# Side-chain changes in a minibinder against a putative restriction endonuclease domain

The site posed a problem of mixed chemistry: a binder had to cover nonpolar side chains on a helix and the neighboring strands while accommodating the charged and polar groups around them. The target was a putative restriction endonuclease domain-containing protein from Nocardioidaceae, and the binder was a helical protein of 73 residues. All structures and effects on binding were computed, and none was measured.

Target sequence: MEALQRIPMSWEEYLATPEHPRHEWVDGVVVVNPDPVWRHQRTARKLANAFDAVPGLFGSTSGNIRLPGNRVRIPDAYATTKPEGLFVDQPVLVVEVLSASTRSEDLLRKPPEYAAAGIEQFWIVDPEHRTLEVHRSVEGRWELLVRLDDATPSGDLAIGDHGTAHIDLLDLLDG

Starting binder: SEEKIERLIAKMELVDEVSPALEDDEEKRRMIDRQYRVAREYIFYGIPMDEETLEELVRMAERILEEYLRRQR

Predicted starting complex, target first:
């Protein structure tokens, strides 16, 4: 068992690093996340594709999201209206696909950070419990809008005023 | 308090590290699931956390970690 590797690093040192194998930077500390398995990567990619299909939105995986409070996070997927540059400052939404090694980071550390940044939606996919949750930001907190699960496995999910994304949970998790 | 919440999160990070080794323990898996469900109400959804609940969450994490360490011996 291995704790996430944490390496003190100034902002200038972080920018100068010649390699970026999925490193987040949190208030002067690089957090090294384990590489995701193929299934996890595929789930994130399918969501990015679903967002990309919404007119005016651009979906992708592994973006560098610059947040207030000296933070760079790398969500599993995101959608933005401004798909240019090394850093994305204000994505419309971010997605975390849960795994055992990152569950506390995704559920306990990142949510206040994303809400404080004014990100409109936060999507949580839990492959273990086979759910997808969509949350909207309300006054610095998250409010659940929609849950997909085995009983309700698909839907057209609103992304605020940007449009809708069609999600089929069985395809997302098993396809 | 923020200090105690930070301590709770740090302990749950340690629980993340050992949870794969506890997959064959259905009782511990249910304890971990319950711990995250309760912690999400306070931290994710922003419901205020009272001291008693915070202390219970810390004790739950400590129990899980102690069981893991006992198995390693």
């Amino acid at each position: 068992m291995e704790a996430l590797q944490r390496i003190p690093m100034s902002w200038e040192e972080y920018l100068a690093t010649p390699e970026h194998p999925r490193h987040e930077w949190v208030d002067g500390v690089v957090v090294v996340n384990p590489d995701p398995v193929w299934r996890h990567q595929r789930t994130a990619r399918k969501l990015a594709n679903a967002f990309d299909a919404v007119p005016g939105l651009f979906g992708s995986t592994s973006g560098n999201i610059r947040l207030p409070g000296n933070r760079v996070r790398i969500p599993d997927a995101y959608a933005t209206t401004k798909p240019e540059g090394l850093f994305v400052d204000q994505p419309v939404l971010v997605v975390e696909v849960l795994s055992a090694s990152t569950r506390s980071e995704d559920l306990l550390r990142k949510p206040p950070e994303y809400a404080a940044a004014g990100i409109e939606q936060f999507w949580i996919v839990d492959p273990e419990h086979r759910t997808l949750e969509v949350h909207r930001s309300v006054e610095g907190r998250w409010e659940l809008l929609v849950r997909l699960d085995d009983a309700t496995p698909s839907g057209d999910l609103a992304i605020g005023d940007h449009g809708t994304a069609h999600i089929d949970l069985l395809d997302l998790l098993d396809g | 308090s923020e200090e105690k919440i930070e301590r709770l999160i740090a302990k749950m990070e340690l629980v993340d590290e050992v949870s794969p080794a506890l997959e064959d323990d259905e009782e511990k898996r249910r304890m971990i699931d319950r711990q995250y469900r309760v912690a999400r109400e306070y931290i994710f959804y922003g419901i205020p956390m009272d001291e008693e609940t915070l202390e219970e969450l810390v004790r739950m994490a400590e129990r899980i970690l102690e069981e893991y360490l006992r198995r390693q011996r």

Each variant was built on the reference, meaning the best design up to that point, and was compared with it.

## Helix 2 and the target's helix and strands

Asp33Trp + Ala39Gln + Tyr68Asp was predicted to be unfavorable. Binder Asp33 had hydrogen-bonded to target His129, close to the like charge of Glu128, whereas Trp33 lay against Arg103, Leu107 and His129 without that bond. Gln39 reached target Leu108, which alanine had only grazed, and Asp68 lost the tyrosine's contact with target Met1. The decline could not be assigned to any one change, and none was kept.

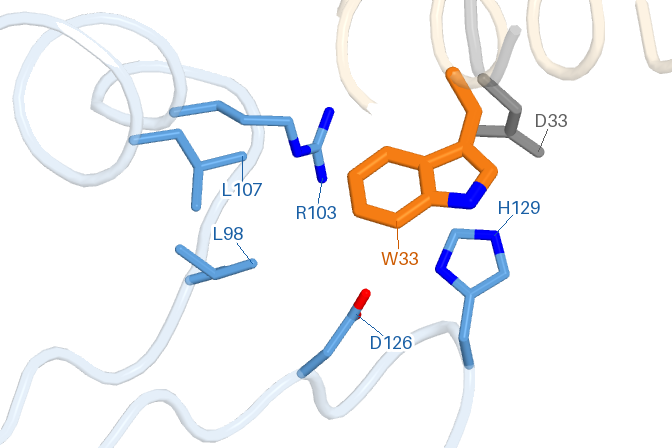
Asp33Trp near target Arg103, Leu107 and His129, with the old side chain in gray, the new one in orange and target residues in blue. The close-ups each come from a single predicted structure, whose polar contacts are dashed; the discussion ignores those that don't recur across predictions.

With Arg40Ala, predicted recognition of the target deteriorated. Binder Arg40 had rested on target Leu107 and formed a salt bridge with Glu133. Alanine did neither and only brushed Leu108, suggesting that this position benefited from a long, positively charged side chain. Arg40 stayed.

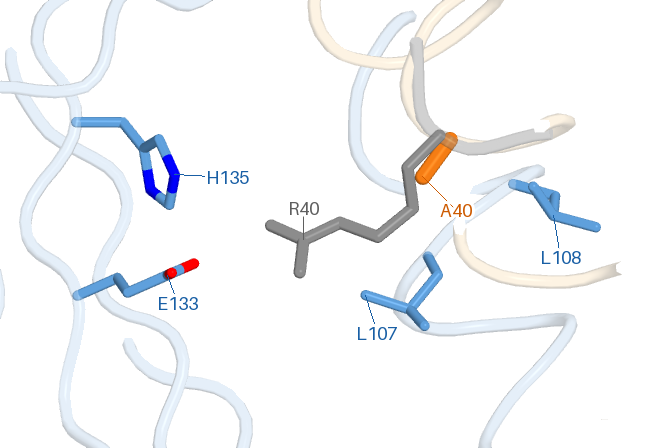
Arg40Ala with target Leu107, Leu108, Glu133 and His135.

Given Phe44Met, predicted binding rose. Binder Phe44 had occupied a largely nonpolar pocket formed by target Leu107, Pro111, Phe122, Ile124, His135 and Trp142. Methionine touched all of these except Leu107 and added a backbone-to-backbone hydrogen bond with Trp142, while the bond from the backbone of binder Gly46 to target Arg141 disappeared. The flexible side chain may have fitted the pocket more easily than a rigid ring. This variant became the reference.

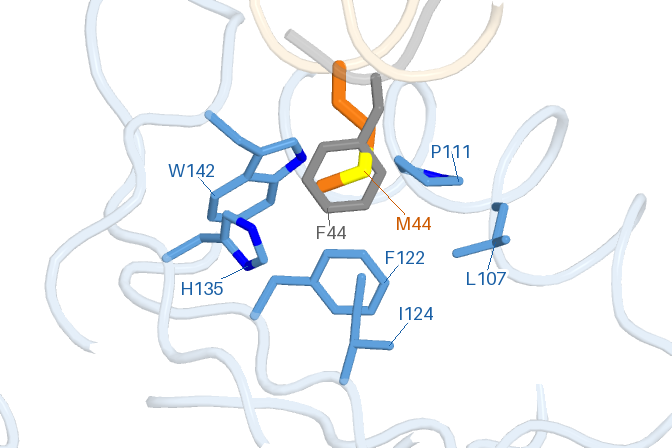
Phe44Met among target Leu107, Pro111, Phe122, Ile124, His135 and Trp142.

A binder given Met44Asn was expected to bind less well. Asparagine retained the backbone bond to target Trp142 and the contact with Pro111, and it hydrogen-bonded to the backbone of Leu107. However, it no longer packed against Phe122, Ile124, His135 or Trp142. The extra bond apparently could not compensate for an underfilled pocket, and Met44 was retained.

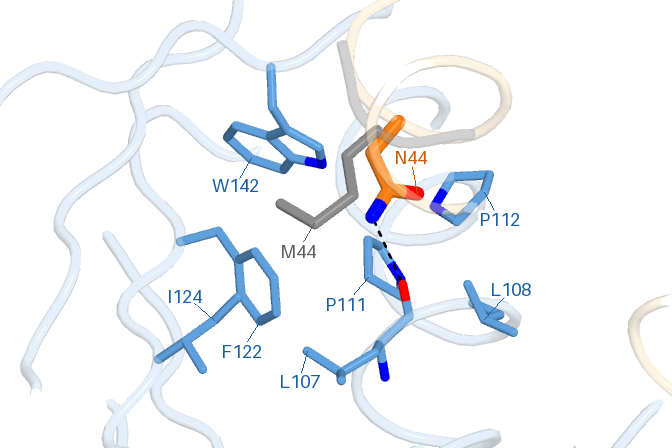
Met44Asn with target Leu107, Pro111, Phe122, Ile124 and Trp142.

The computed verdict on Ala39Leu was beneficial. Where the binder's alanine had scarcely reached target Leu108, leucine packed against it. The gain probably came from burying more of this nonpolar side chain, which binder Ile9, Met12, Tyr36 and Ile43 also bordered. Leu39 joined Met44 in the reference.

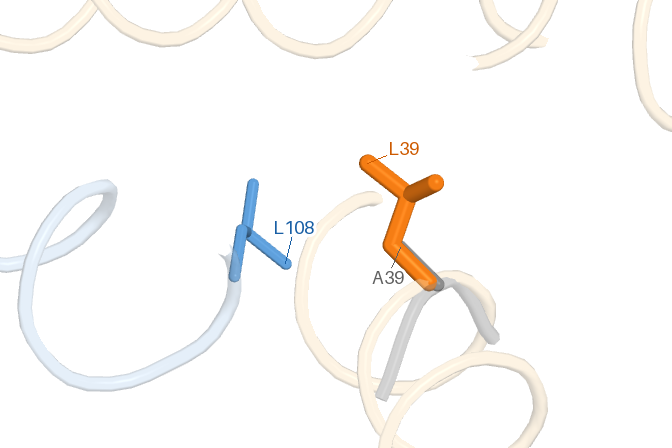
Ala39Leu beside target Leu108.

## The contacts around target Ser104

The binder bearing Met12Tyr fell far below the reference in predicted binding. Met12, on helix 1, had packed against target Leu108; tyrosine lost that contact and made only a backbone hydrogen bond to Ser104. Binder Tyr36 also lost contact with target Leu107 and exchanged its bond to the Ser104 backbone for another bond to that residue. The bulky ring probably fitted poorly into the cluster around Leu108, and the change was discarded.

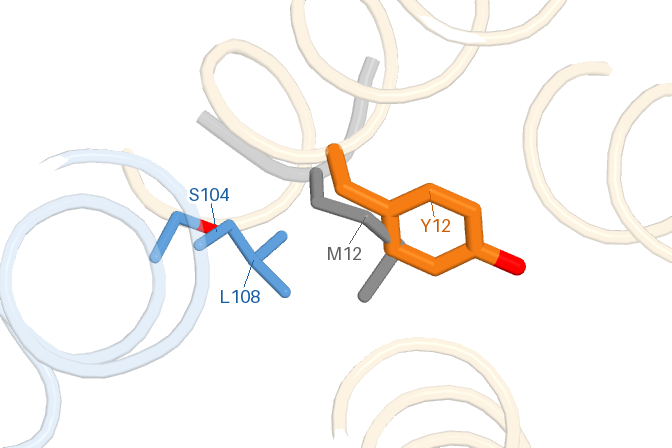
Met12Tyr with target Ser104 and Leu108.

Ser19Thr + Arg29Met + Tyr36Phe had essentially no predicted effect. Binder positions 19 and 29 remained at the fringes of target Ala100 and Glu128, respectively. Phe36 preserved the tyrosine's packing against target Arg103, Ser104, Leu107 and Leu108 but, lacking a hydroxyl, lost the hydrogen bond to the Ser104 backbone. The backbone of binder Met12 gained a bond to Ser104. The reference was unchanged.

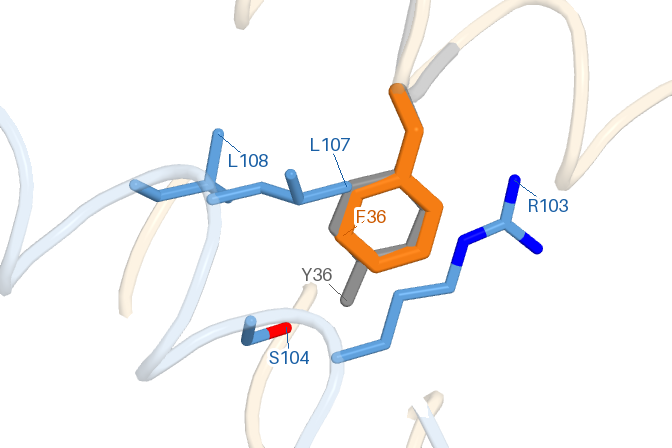
Tyr36Phe, one of three changes in this variant, with target Arg103, Ser104, Leu107 and Leu108.

When Tyr36Phe was made alone, predicted recognition weakened. The bond to the target's Ser104 backbone was again lost, this time together with the ring's contact with Leu107. Binder Asp16 gained a salt bridge with target Arg103, and binder Arg40 regained contact with Leu107, evidently without making up the difference. The hydroxyl thus appeared useful, although the preceding variant showed that its loss could be tolerated in another context. Tyr36 was kept.

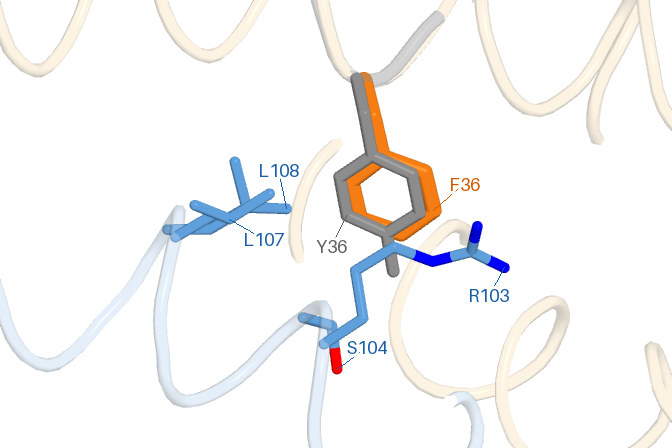
Tyr36Phe as a single change, with target Arg103, Ser104, Leu107 and Leu108.

## Helix 1 and the target's N-terminus

Computed binding stayed about level with Glu17Val. In the reference, binder Glu17 touched only target Ala3, whereas valine lay against Met1, Glu2 and Ala3. Binder Asp16 and Pro20 also gained contacts with target Arg103 and Ala100, respectively. Packing against a chain end, which is often mobile, may have been worth little, and the change was not adopted at this stage.

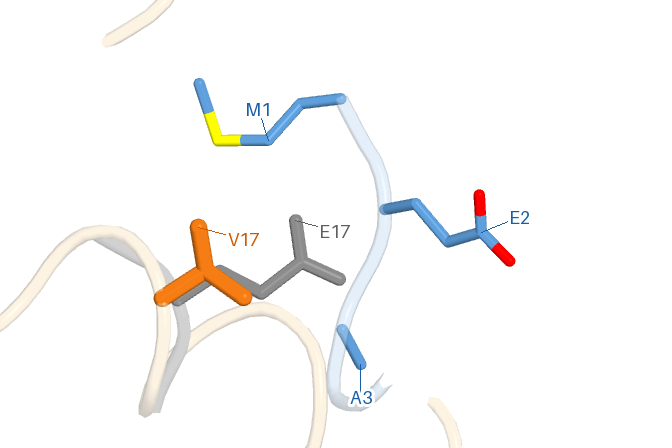
Glu17Val beside target Met1, Glu2 and Ala3.

Leu14Ala was predicted to make the binder worse. Neither side chain made a persistent contact with the target, and the only difference at the interface was an added contact between binder Arg40 and target Leu107. The contacts therefore did not explain the result, although leucine may have supported the binder's own fold. Leu14 remained.

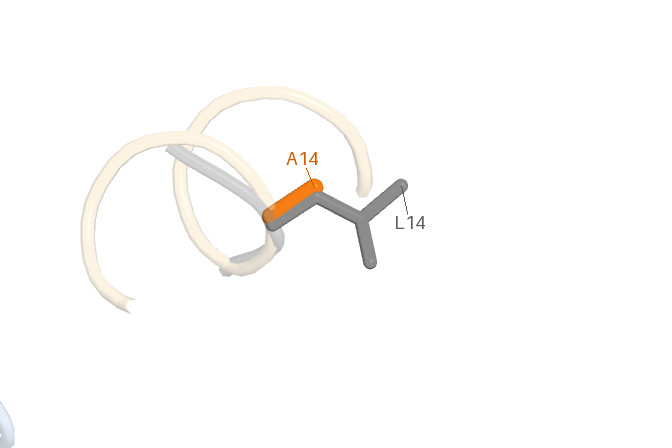
Leu14Ala, with no target residue close enough to be drawn.

## Positions facing target Glu128 and Glu133

Glu17Val + Arg29Gln + Arg40Lys was computed to be beneficial. Binder Val17 again covered target Met1, Glu2 and Ala3, Gln29 stayed as marginal to Glu128 as arginine had been, and Lys40 preserved the salt bridge with Glu133. Because Glu17Val alone had been neutral, the gain seemed to involve one or both of the other changes, but the contacts did not reveal how. All three entered the reference.

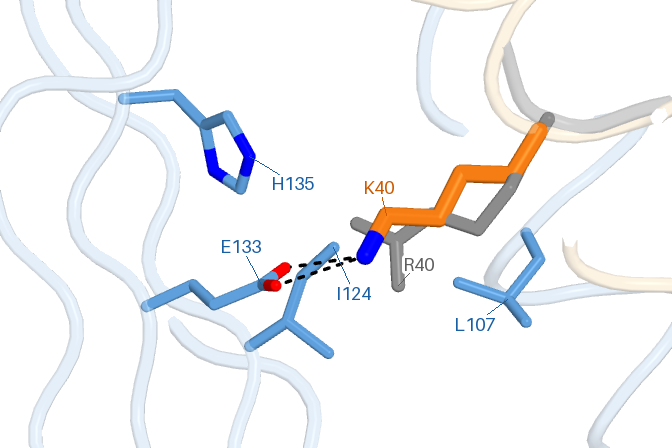
Arg40Lys, one of three changes in this variant, with target Leu107, Ile124, Glu133 and His135.

The binder bearing Val38Ile + Leu39Ala + Lys40Arg underperformed the reference in the prediction. Binder position 38 had no lasting target contact with either residue, and Arg40 maintained the salt bridge with target Glu133. Ala39 gave up most of the contact with target Leu108. That loss was a plausible cause, given the earlier benefit of leucine, but this variant did not isolate it. The set was dropped.

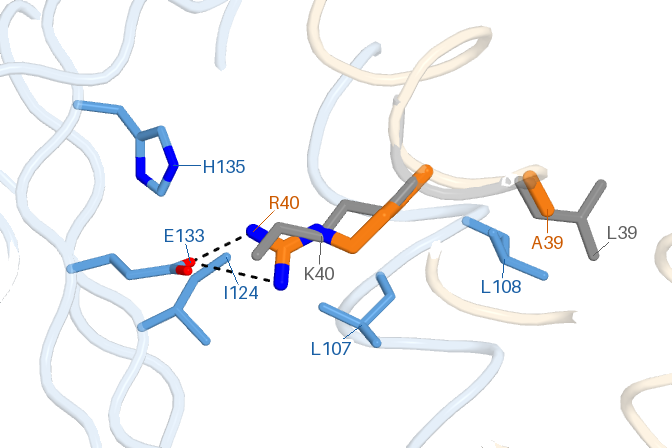
Lys40Arg and Leu39Ala with target Leu107, Leu108, Ile124, Glu133 and His135.

## Helix 1 along the target's helix

Asp16Gly had no appreciable predicted effect. Binder Asp16 had packed against target Ser101, Arg103 and Ser104, with hydrogen bonds to the Ser104 side chain and the backbones of Arg103 and Ser104. Glycine merely skimmed Ala100. Binder Met12 gained a backbone bond to Ser104, Tyr36 rearranged its bond to that residue, and Val17 lost contact with target Ala3. The aspartate's bonds may have done little more than repay the cost of removing water from its charge. Asp16 stayed in the reference.

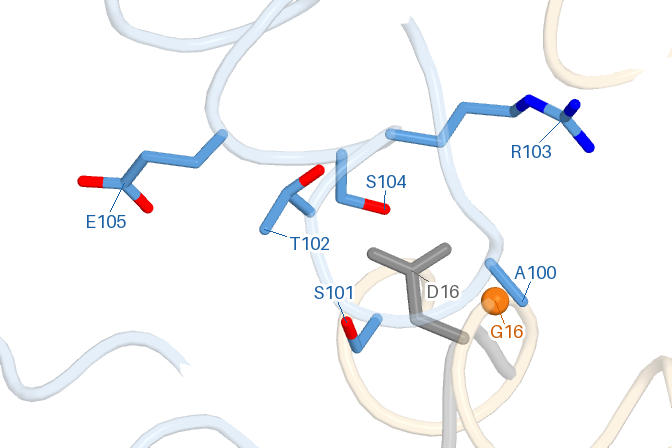
Asp16Gly with target Ala100, Ser101, Arg103 and Ser104.

With Ile9Asp, recognition of the target was expected to deteriorate. Binder Ile9 had packed against target Leu108 and Arg109. Aspartate replaced that packing with a salt bridge and a backbone hydrogen bond to Arg109, while binder Glu6 lost its own salt bridge to the same arginine. In effect, one ion pair replaced another, probably at the expense of nonpolar burial. Ile9 was retained.

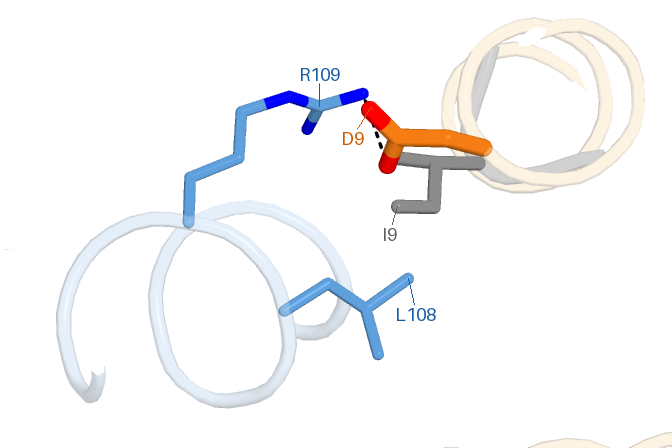
Ile9Asp beside target Leu108 and Arg109.

Predicted binding dropped with Glu6Tyr. Binder Glu6 had formed a salt bridge with target Arg109, and tyrosine found no stable contact in its place. An acidic side chain therefore appeared to suit this edge of the site, and Glu6 was kept.

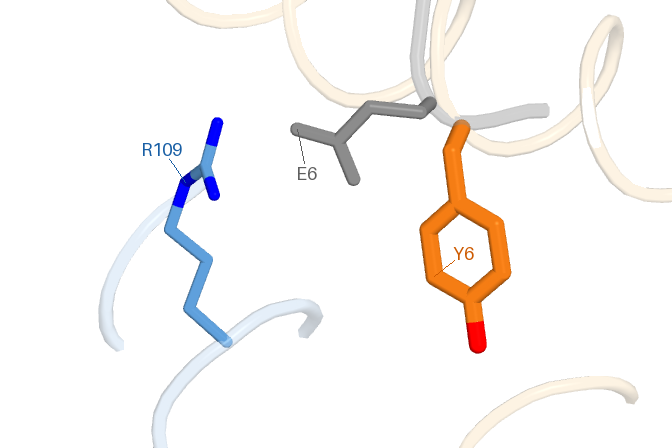
Glu6Tyr near target Arg109.

## What the predictions favored

The best design carried Glu17Val + Arg29Gln + Ala39Leu + Arg40Lys + Phe44Met. It was predicted to bind far better than the starting binder, and its interface was modelled with confidence.

Best design: SEEKIERLIAKMELVDVVSPALEDDEEKQRMIDRQYRVLKEYIMYGIPMDEETLEELVRMAERILEEYLRRQR

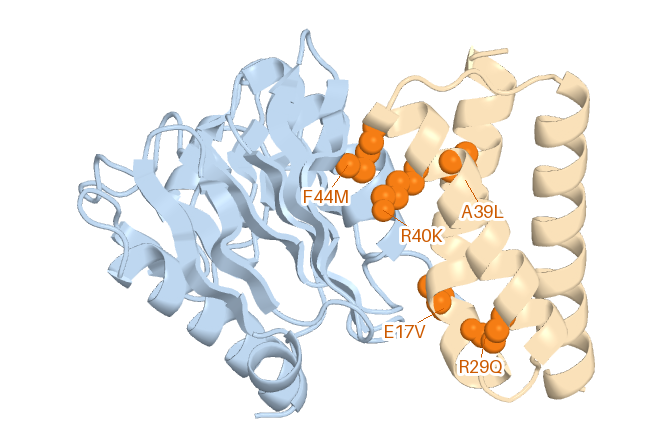
The whole final complex, with the target in pale blue, the binder in pale orange and the side chains that differ from the start as orange spheres.

The predictions favored aliphatic side chains around target Leu108, supplied by binder Ile9, Met12 and Leu39, with Ile43 alongside them though untested. In the pocket lined by target Pro111, Phe122, Ile124, His135 and Trp142, they preferred methionine at binder position 44 to both phenylalanine and asparagine. Tyrosine suited binder position 36, where its ring lay on the target helix and its hydroxyl reached Ser104.

At the margins, the predictions favored an acid at binder position 6 opposite target Arg109 and a long basic side chain at position 40 opposite Glu133. Binder positions 16 and 17 tolerated changes that considerably altered their contacts. The changes to avoid were a bulky aromatic ring at position 12, short polar side chains in place of nonpolar packing at positions 9 and 44, removal of either of those salt bridges, and truncation of Leu14, even though it made no steady contact with the target.